# Nanobody variants against a phage protein from Cyanophyceae

Target phage protein: MKIQILTIEATLEKGTFKVVVLVGEKQHKFTMKVESVTVANREVQVTNGDDNFSEVFRFNQIGASDICKLVAKIYNNQVVELPADLGEFYLEKTKSALL

Starting nanobody, numbered sequentially along the chain: QVQLQESGGGLVQAGGSLTLSCAVSGLTFGYGIYGWFRQAPGKEREFVAAIRWSDGSTYYTDSVKGRFTISRDNAKNTVFLQMNSLKPEDTAVYYCAASGYVIPELIRRPSYYAYWGQGTQVTVSS

Predicted structure:
Amino acid sequence: MKIQILTIEATLEKGTFKVVVLVGEKQHKFTMKVESVTVANREVQVTNGDDNFSEVFRFNQIGASDICKLVAKIYNNQVVELPADLGEFYLEKTKSALL
Amino acid sequence: QVQLQESGGGLVQAGGSLTLSCAVSGLTFGYGIYGWFRQAPGKEREFVAAIRWSDGSTYYTDSVKGRFTISRDNAKNTVFLQMNSLKPEDTAVYYCAASGYVIPELIRRPSYYAYWGQGTQVTVSS
């Protein structure tokens, strides 16, 4: 199933983004948040989605991870090209837990 | 492939008006930031105006407020810059730019935009 990230838009809450994703022919809208947390004397950025994001990507951890990576890049002022395709190969990989 | 193509540039006398157009292809319509930048000879590219496609929110640099209007036409996938009360200091190459994501704090930076047109010359004579 083809997945395309259509846009990622900042909200008034810092680190919170509205994300629109096309899964097949259906658009899904999520709220996603990037936070800095301290782990073992180091600050680590963690990207999380809302309950709807978790439900839509429950069985697609690779797709979820790639979306989180794009949101984190935008949070860190890196340029990304959207729309972006998260092609069918995402079903073939096992990903480590999202941080 | 995403393409931006400007048109409508030219020579105009001070106090005159000009409308620039930017045809957008290859982007998913309904989202993103679309803007105009300008670059005079020997100067850095500077922000002019931007519009958020989804809700029509507009942003302007201070020197053009009240004189320039950015707008969009969803049916034609086109962004416009209406320039009124033109001054010689408005002389520049005008570039259309687009970003598929929206961070309002960054829209004034050229590095924020992934897609650019070739530019159209606007010359304002005294």

All structures and binding effects here come from computation, and none from measurement.

## 1. L106→K

Under L106→K, predicted affinity for the target goes up. The leucine, in the binder's CDR3, only grazes target N77, whereas lysine hydrogen-bonds to it. A polar tip probably suits this loop asparagine better than a hydrocarbon does. The variant becomes the best design so far.

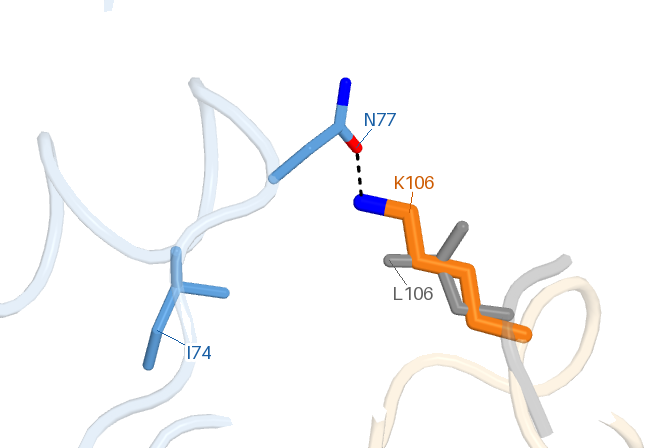
L106→K beside target I74 and N77, with the old side chain in gray, the new one in orange and target residues in blue. These views use one predicted model apiece and draw its polar contacts as dashes; the text goes by what most predictions agree on, which may be fewer bonds.

## 2. L27→R + R52→K

As a result of L27→R + R52→K, much of the predicted affinity is lost. Before the edits, CDR1's L27 rests against target P83 and CDR2's R52 forms a salt bridge with target E9. The variant cannot be placed reliably on the target. Arginine may be a poor partner for the nonpolar proline ring, or lysine may reach E9 less well. Neither edit is kept.

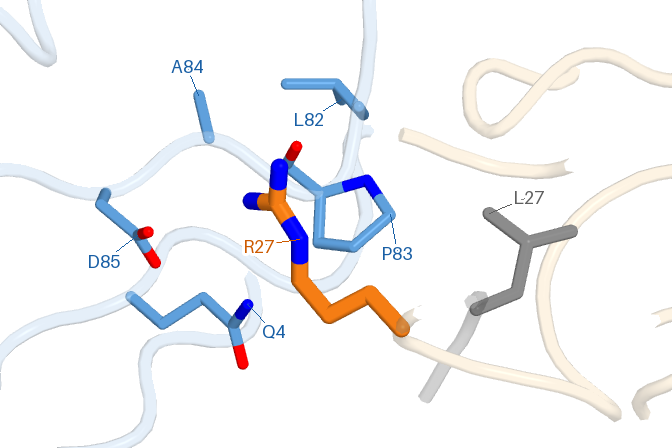
L27→R laid onto the earlier design's pose, near target Q4, L82 and P83.

## 3. I103→W + Y115→H

Due to I103→W + Y115→H, the modelled interaction is severely undermined. In CDR3, I103 had packed against target A10 and I74, while Y115 lay against target E81 and hydrogen-bonded to the backbone of L82. No dependable binding arrangement remains. Tryptophan may be too bulky, and histidine too short to replace the tyrosine, but the effects cannot be separated. Both edits are dropped.

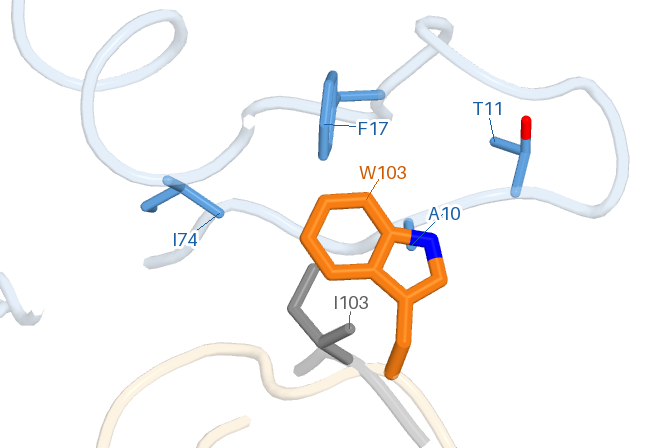
I103→W laid onto the earlier design's pose, among target A10, T11, F17 and I74.

## 4. Y101→V + S111→I

Looking at Y101→V + S111→I, the predicted binding verdict is favorable. Within CDR3, Y101 had contacted target I8, I74 and V80, and valine instead meets I74 and L82. Isoleucine at 111 packs against target V79, which serine hardly reached.

Neighboring contacts change too. Binder G100 trades its hydrogen bond to target T7 for backbone pairing with I8 and L82, and binder Y115 moves from target E81 to P83. The smaller valine may let the loop settle between the target's strand and loop. Both edits carry forward.

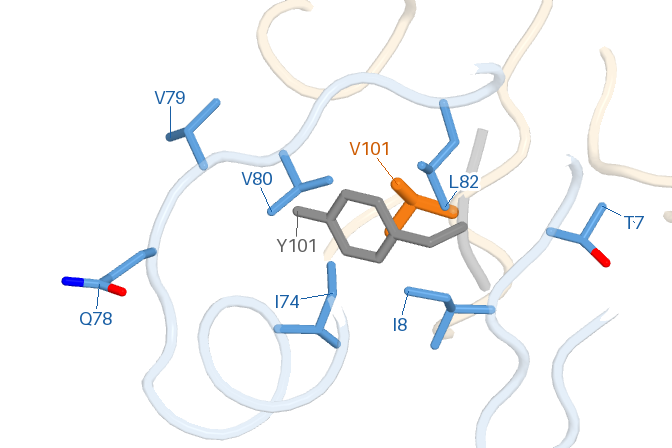
Y101→V among target I8, I74, V80 and L82.

## 5. Y31→L + G100→N

Under Y31→L + G100→N, predicted affinity goes down. CDR1's Y31 had contacted target V20 and hydrogen-bonded to Q27. Leucine touches L6 and T7 instead and cannot make that bond. N100 keeps the backbone pairing with target I8, bonds to the L6 backbone and touches T7 and L82, but loses the pairing with L82.

Elsewhere, binder Y115 gains a hydrogen bond to the L82 backbone, and binder R52 loses its salt bridge to target E9. The losses apparently outweigh the gains, and the variant is set aside.

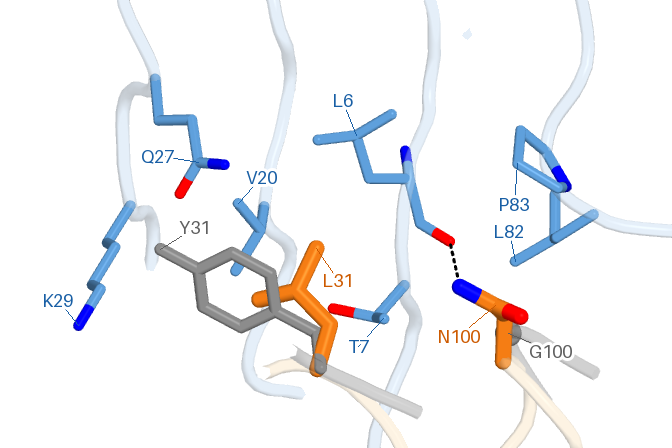
Y31→L + G100→N, with target L6, T7, V20, Q27 and L82.

## 6. I111→S

As a result of I111→S, predicted affinity toward the target is reduced. Restoring serine removes the packing against target V79, and binder I103 also loses touch with target A10. This reversal isolates one edit from variant 4 and suggests that a hydrophobic side chain covering V79 contributes in its own right. I111 stays.

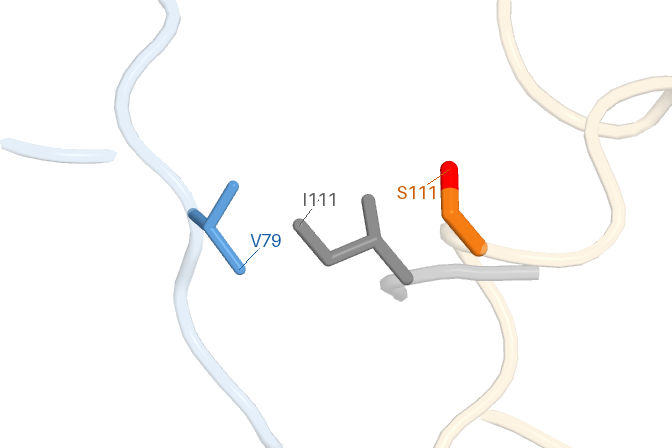
I111→S beside target V79.

## 7. T28→I + S99→G

Due to T28→I + S99→G, the predicted interaction is badly weakened. CDR1's T28 had rested on target L6, and CDR3's S99 only brushed target L82. The variant finds no credible position on the target, which these modest contacts do not explain. A second glycine next to binder G100 might make CDR3 too flexible, but this pair alone cannot show that. Neither edit is retained.

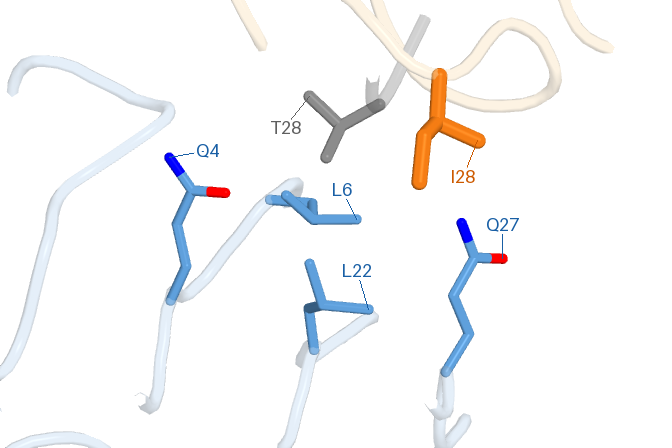
T28→I laid onto the earlier design's pose, near target Q4, L6, L22 and Q27.

## 8. G100→E + V101→I

Looking at G100→E + V101→I, the computed binding verdict is strongly unfavorable. Binder G100 had paired with the backbones of target I8 and L82, with V101 tucked against I74 and L82. After the edits, the complex has no trustworthy geometry. Both enlarge residues in a close-fitting stretch, and glutamate brings a charge into largely nonpolar surroundings. Either could be responsible, and both are discarded.

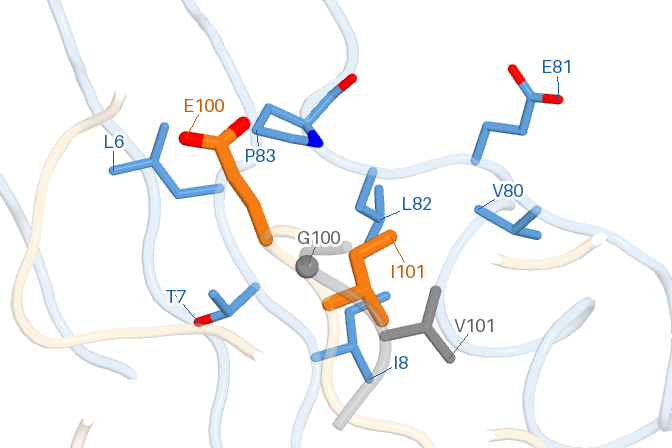
G100→E + V101→I laid onto the earlier design's pose, with target T7, I8, V80 and L82.

## 9. V101→Y

Under V101→Y, predicted affinity falls sharply. Valine's fit against target I74 and L82 gives way to a complex whose arrangement is uncertain. Tyrosine was accommodated here in the earlier designs, which had serine at binder position 111, so its cost seems to depend on context. With I111 present, the ring may no longer have room. V101 stays.

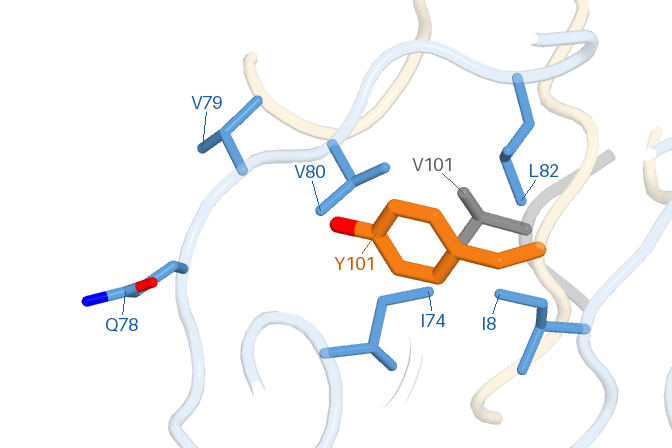
V101→Y among target I8, I74, V79, V80 and L82.

## 10. I103→P + Y112→K

As a result of I103→P + Y112→K, a large share of the predicted affinity is lost. In CDR3, I103 had nestled against target A10, F17 and I74, and Y112 against target V79. The binder no longer docks convincingly. Proline constrains the backbone right beside binder V102, which pairs with the target strand, and lysine replaces an aromatic cover for V79 with a charged chain. Either may do the damage, and neither is kept.

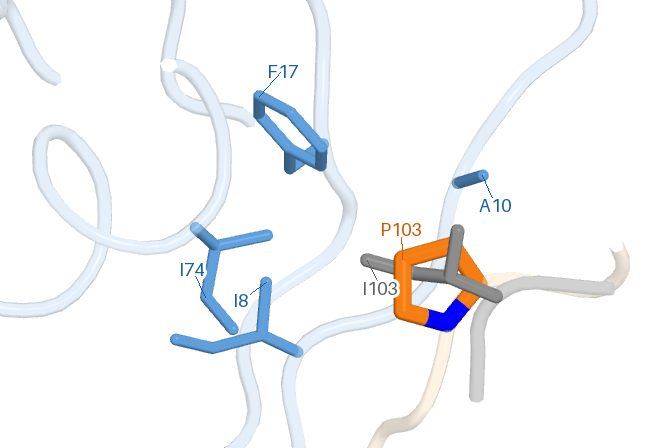
I103→P laid onto the earlier design's pose, near target I8, A10, F17 and I74.

## 11. R52→Y

Due to R52→Y, the modelled interaction is undermined. The binder's arginine forms a salt bridge with target E9, while the uncharged tyrosine makes only glancing contact. Losing the charge pairing with this strand glutamate is the likely cause. R52 is retained.

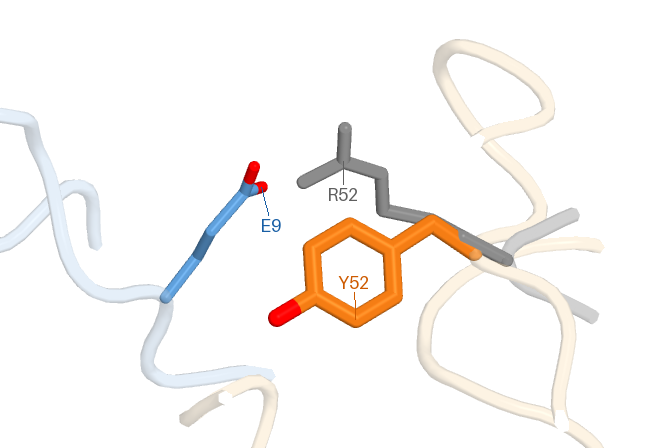
R52→Y beside target E9.

## 12. K106→R

Looking at K106→R, the predicted binding verdict is favorable. Lysine had hydrogen-bonded only to target N77. Arginine keeps that bond, adds hydrogen bonds to the backbones of target I74 and Q78, and packs against I74 and N77. Its broad guanidinium group can donate in several directions, which appears to suit the carbonyls where the target's helix runs into a loop. This is now the best design so far.

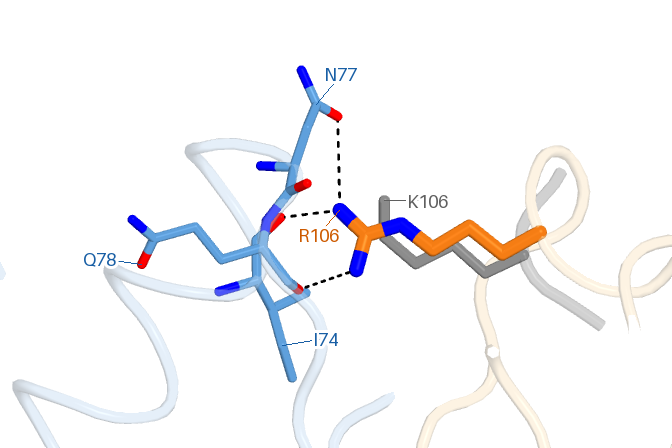
K106→R with target I74, N77 and Q78.

## 13. Y31→H + I103→D

Under Y31→H + I103→D, predicted affinity drops steeply. Binder Y31 had contacted target T7, V20, Q27 and K29, with a hydrogen bond to Q27, and binder I103 had met target A10, F17 and I74. Neither replacement holds a stable contact.

The binder shifts, and R106 loses its bonds to the target backbone while Y112 leaves target V79. Aspartate is a poor chemical match for a hydrophobic patch, though the shorter histidine may also contribute. Both edits are dropped.

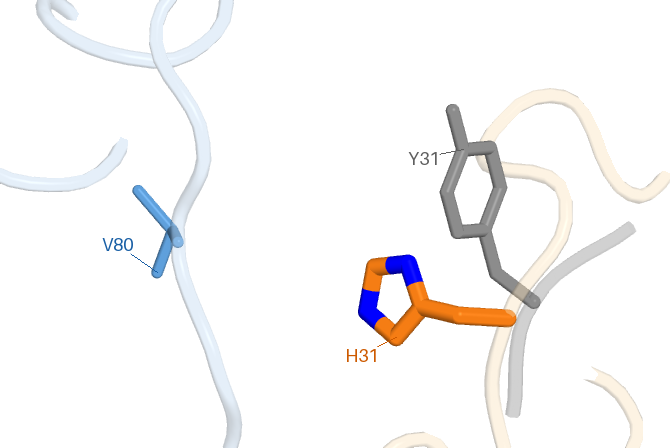
Y31→H near target V80, with the old binder laid onto the new pose.

## 14. T28→I

As a result of T28→I, predicted affinity toward the target is gained. The binder's threonine by now only skims target L6, and isoleucine packs against target P83, a plausible nonpolar match. The same edit appeared in variant 7, so suspicion there shifts to S99→G, although that background also had lysine at binder position 106. I28 carries forward.

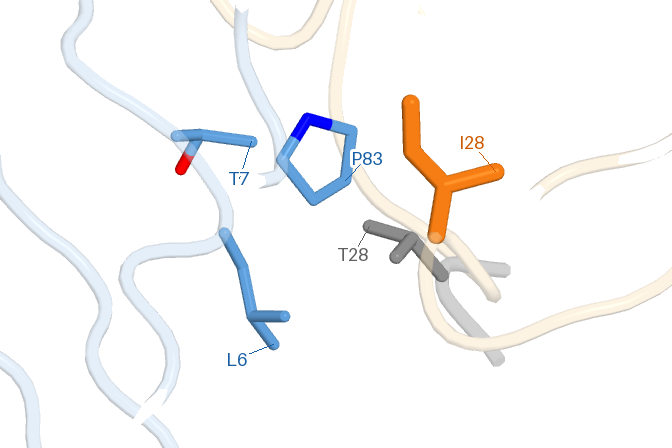
T28→I with target L6, T7 and P83.

## 15. Y31→L + V101→Y

Due to Y31→L + V101→Y, the predicted interaction is greatly weakened. Binder Y31 had spanned target L6, T7, V20 and Q27, hydrogen-bonding to the last, while V101 sat against target I74, V80 and L82. No reliable complex emerges. V101→Y alone had a similar effect in variant 9, so the result says little about leucine at 31. The variant is set aside.

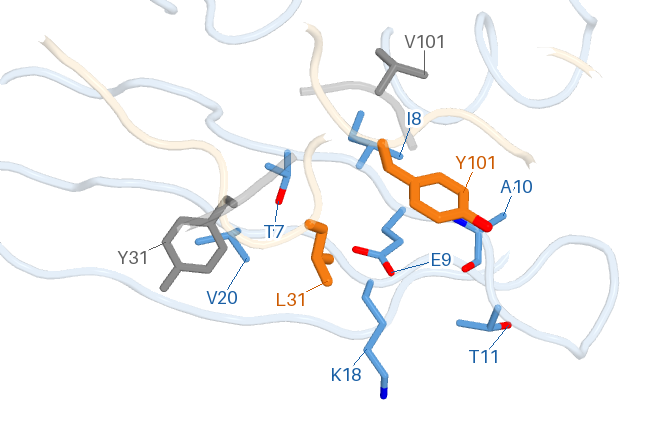
Y31→L + V101→Y laid onto the earlier design's pose, with target T7, I8, E9 and V20.

## 16. Y31→N + Y112→N

Looking at Y31→N + Y112→N, the computed binding verdict is very unfavorable. The edits remove the binder ring that reaches across the target's strands to Q27 and the one that lies on target V79. Where the binder sits becomes unclear. Asparagine is short and polar, so it probably replaces neither surface well, but the share of each edit is unknown. Neither is kept.

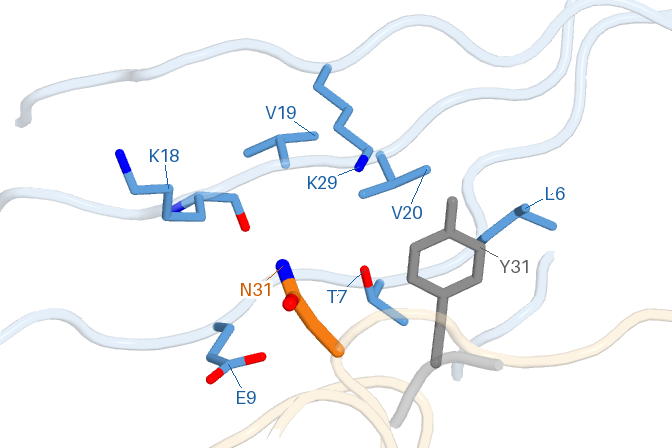
Y31→N laid onto the earlier design's pose, near target L6, T7, V20 and K29.

## 17. A114→I

Under A114→I, predicted affinity goes down. Both alanine and isoleucine at this CDR3 position pack against target E81, and binder R106 even gains a contact with target N77. The contacts do not account for the decline, though extra hydrophobic bulk beside a glutamate may offer little. A114 stays.

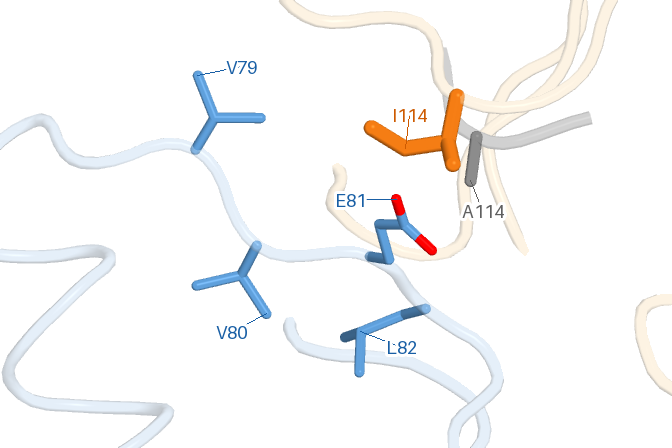
A114→I with target V79, V80, E81 and L82.

## 18. Y31→R + I103→V

As a result of Y31→R + I103→V, predicted affinity is gained. Binder R31 gives up the tyrosine's contact with target V20 but still lies against L6 and T7 and hydrogen-bonds to Q27. Its long chain and polar tip seem able to fill both of the tyrosine's roles. Binder V103 only lightly touches target A10 and I74, where isoleucine packed against these and F17. The thinner contacts do not explain the gain, and neither edit can be credited alone. Both carry forward.

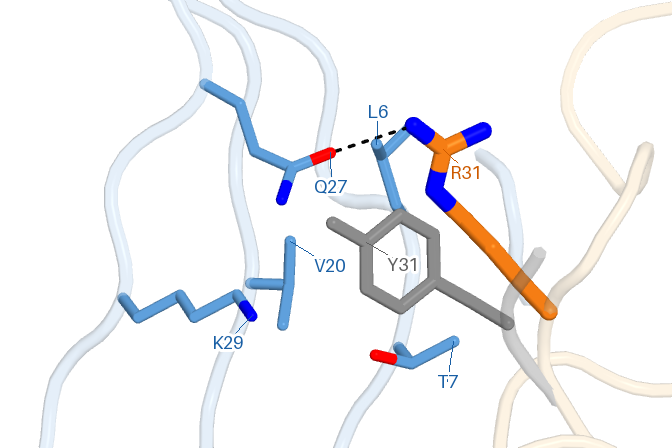
Y31→R with target L6, T7, V20, Q27 and K29.

## The best design and what the target favors

Variant 18 is the best design overall. It carries T28→I + Y31→R + Y101→V + I103→V + L106→R + S111→I, is predicted to bind far better than the start, and has a confidently modelled interface.

Final sequence: QVQLQESGGGLVQAGGSLTLSCAVSGLIFGRGIYGWFRQAPGKEREFVAAIRWSDGSTYYTDSVKGRFTISRDNAKNTVFLQMNSLKPEDTAVYYCAASGVVVPERIRRPIYYAYWGQGTQVTVSS

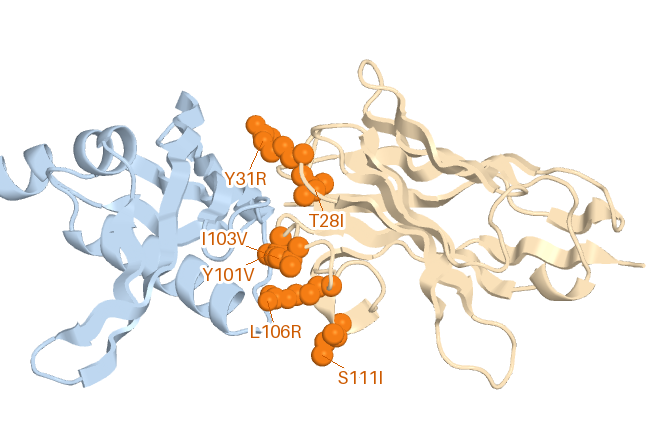
The whole final complex, with the target in pale blue, the binder in pale orange and side chains that differ from the start as orange spheres.

The predictions favor a CDR3 whose backbone lies close to the target: binder G100 pairs with target I8 and L82, and binder V102 with I8 and A10. Between them, a compact valine at 101 fits target I74, V80 and L82. Binder position 103 does best with valine or isoleucine, and 106 with an arginine that bonds to target N77 and the I74 backbone.

Along the target's loop, the favored design covers V79 with hydrophobic I111 and Y112, sets a small A114 against E81, and surrounds P83 with binder V2, L27, I28 and Y115. On the strands, binder position 31 appears to need a long side chain that can hydrogen-bond to target Q27. Target E9 prefers arginine to tyrosine at binder position 52, although in the final complex its polar partner is binder S54.

The single edits argue against binder tyrosine at 101 alongside I111, serine at 111, tyrosine at 52 and isoleucine at 114. With less certainty, because the edits came in pairs, the predictions also disfavor glycine at 99, larger residues at 100, bulk, charge or proline at 103, shorter side chains at 31, and losing the aromatic ring at 112.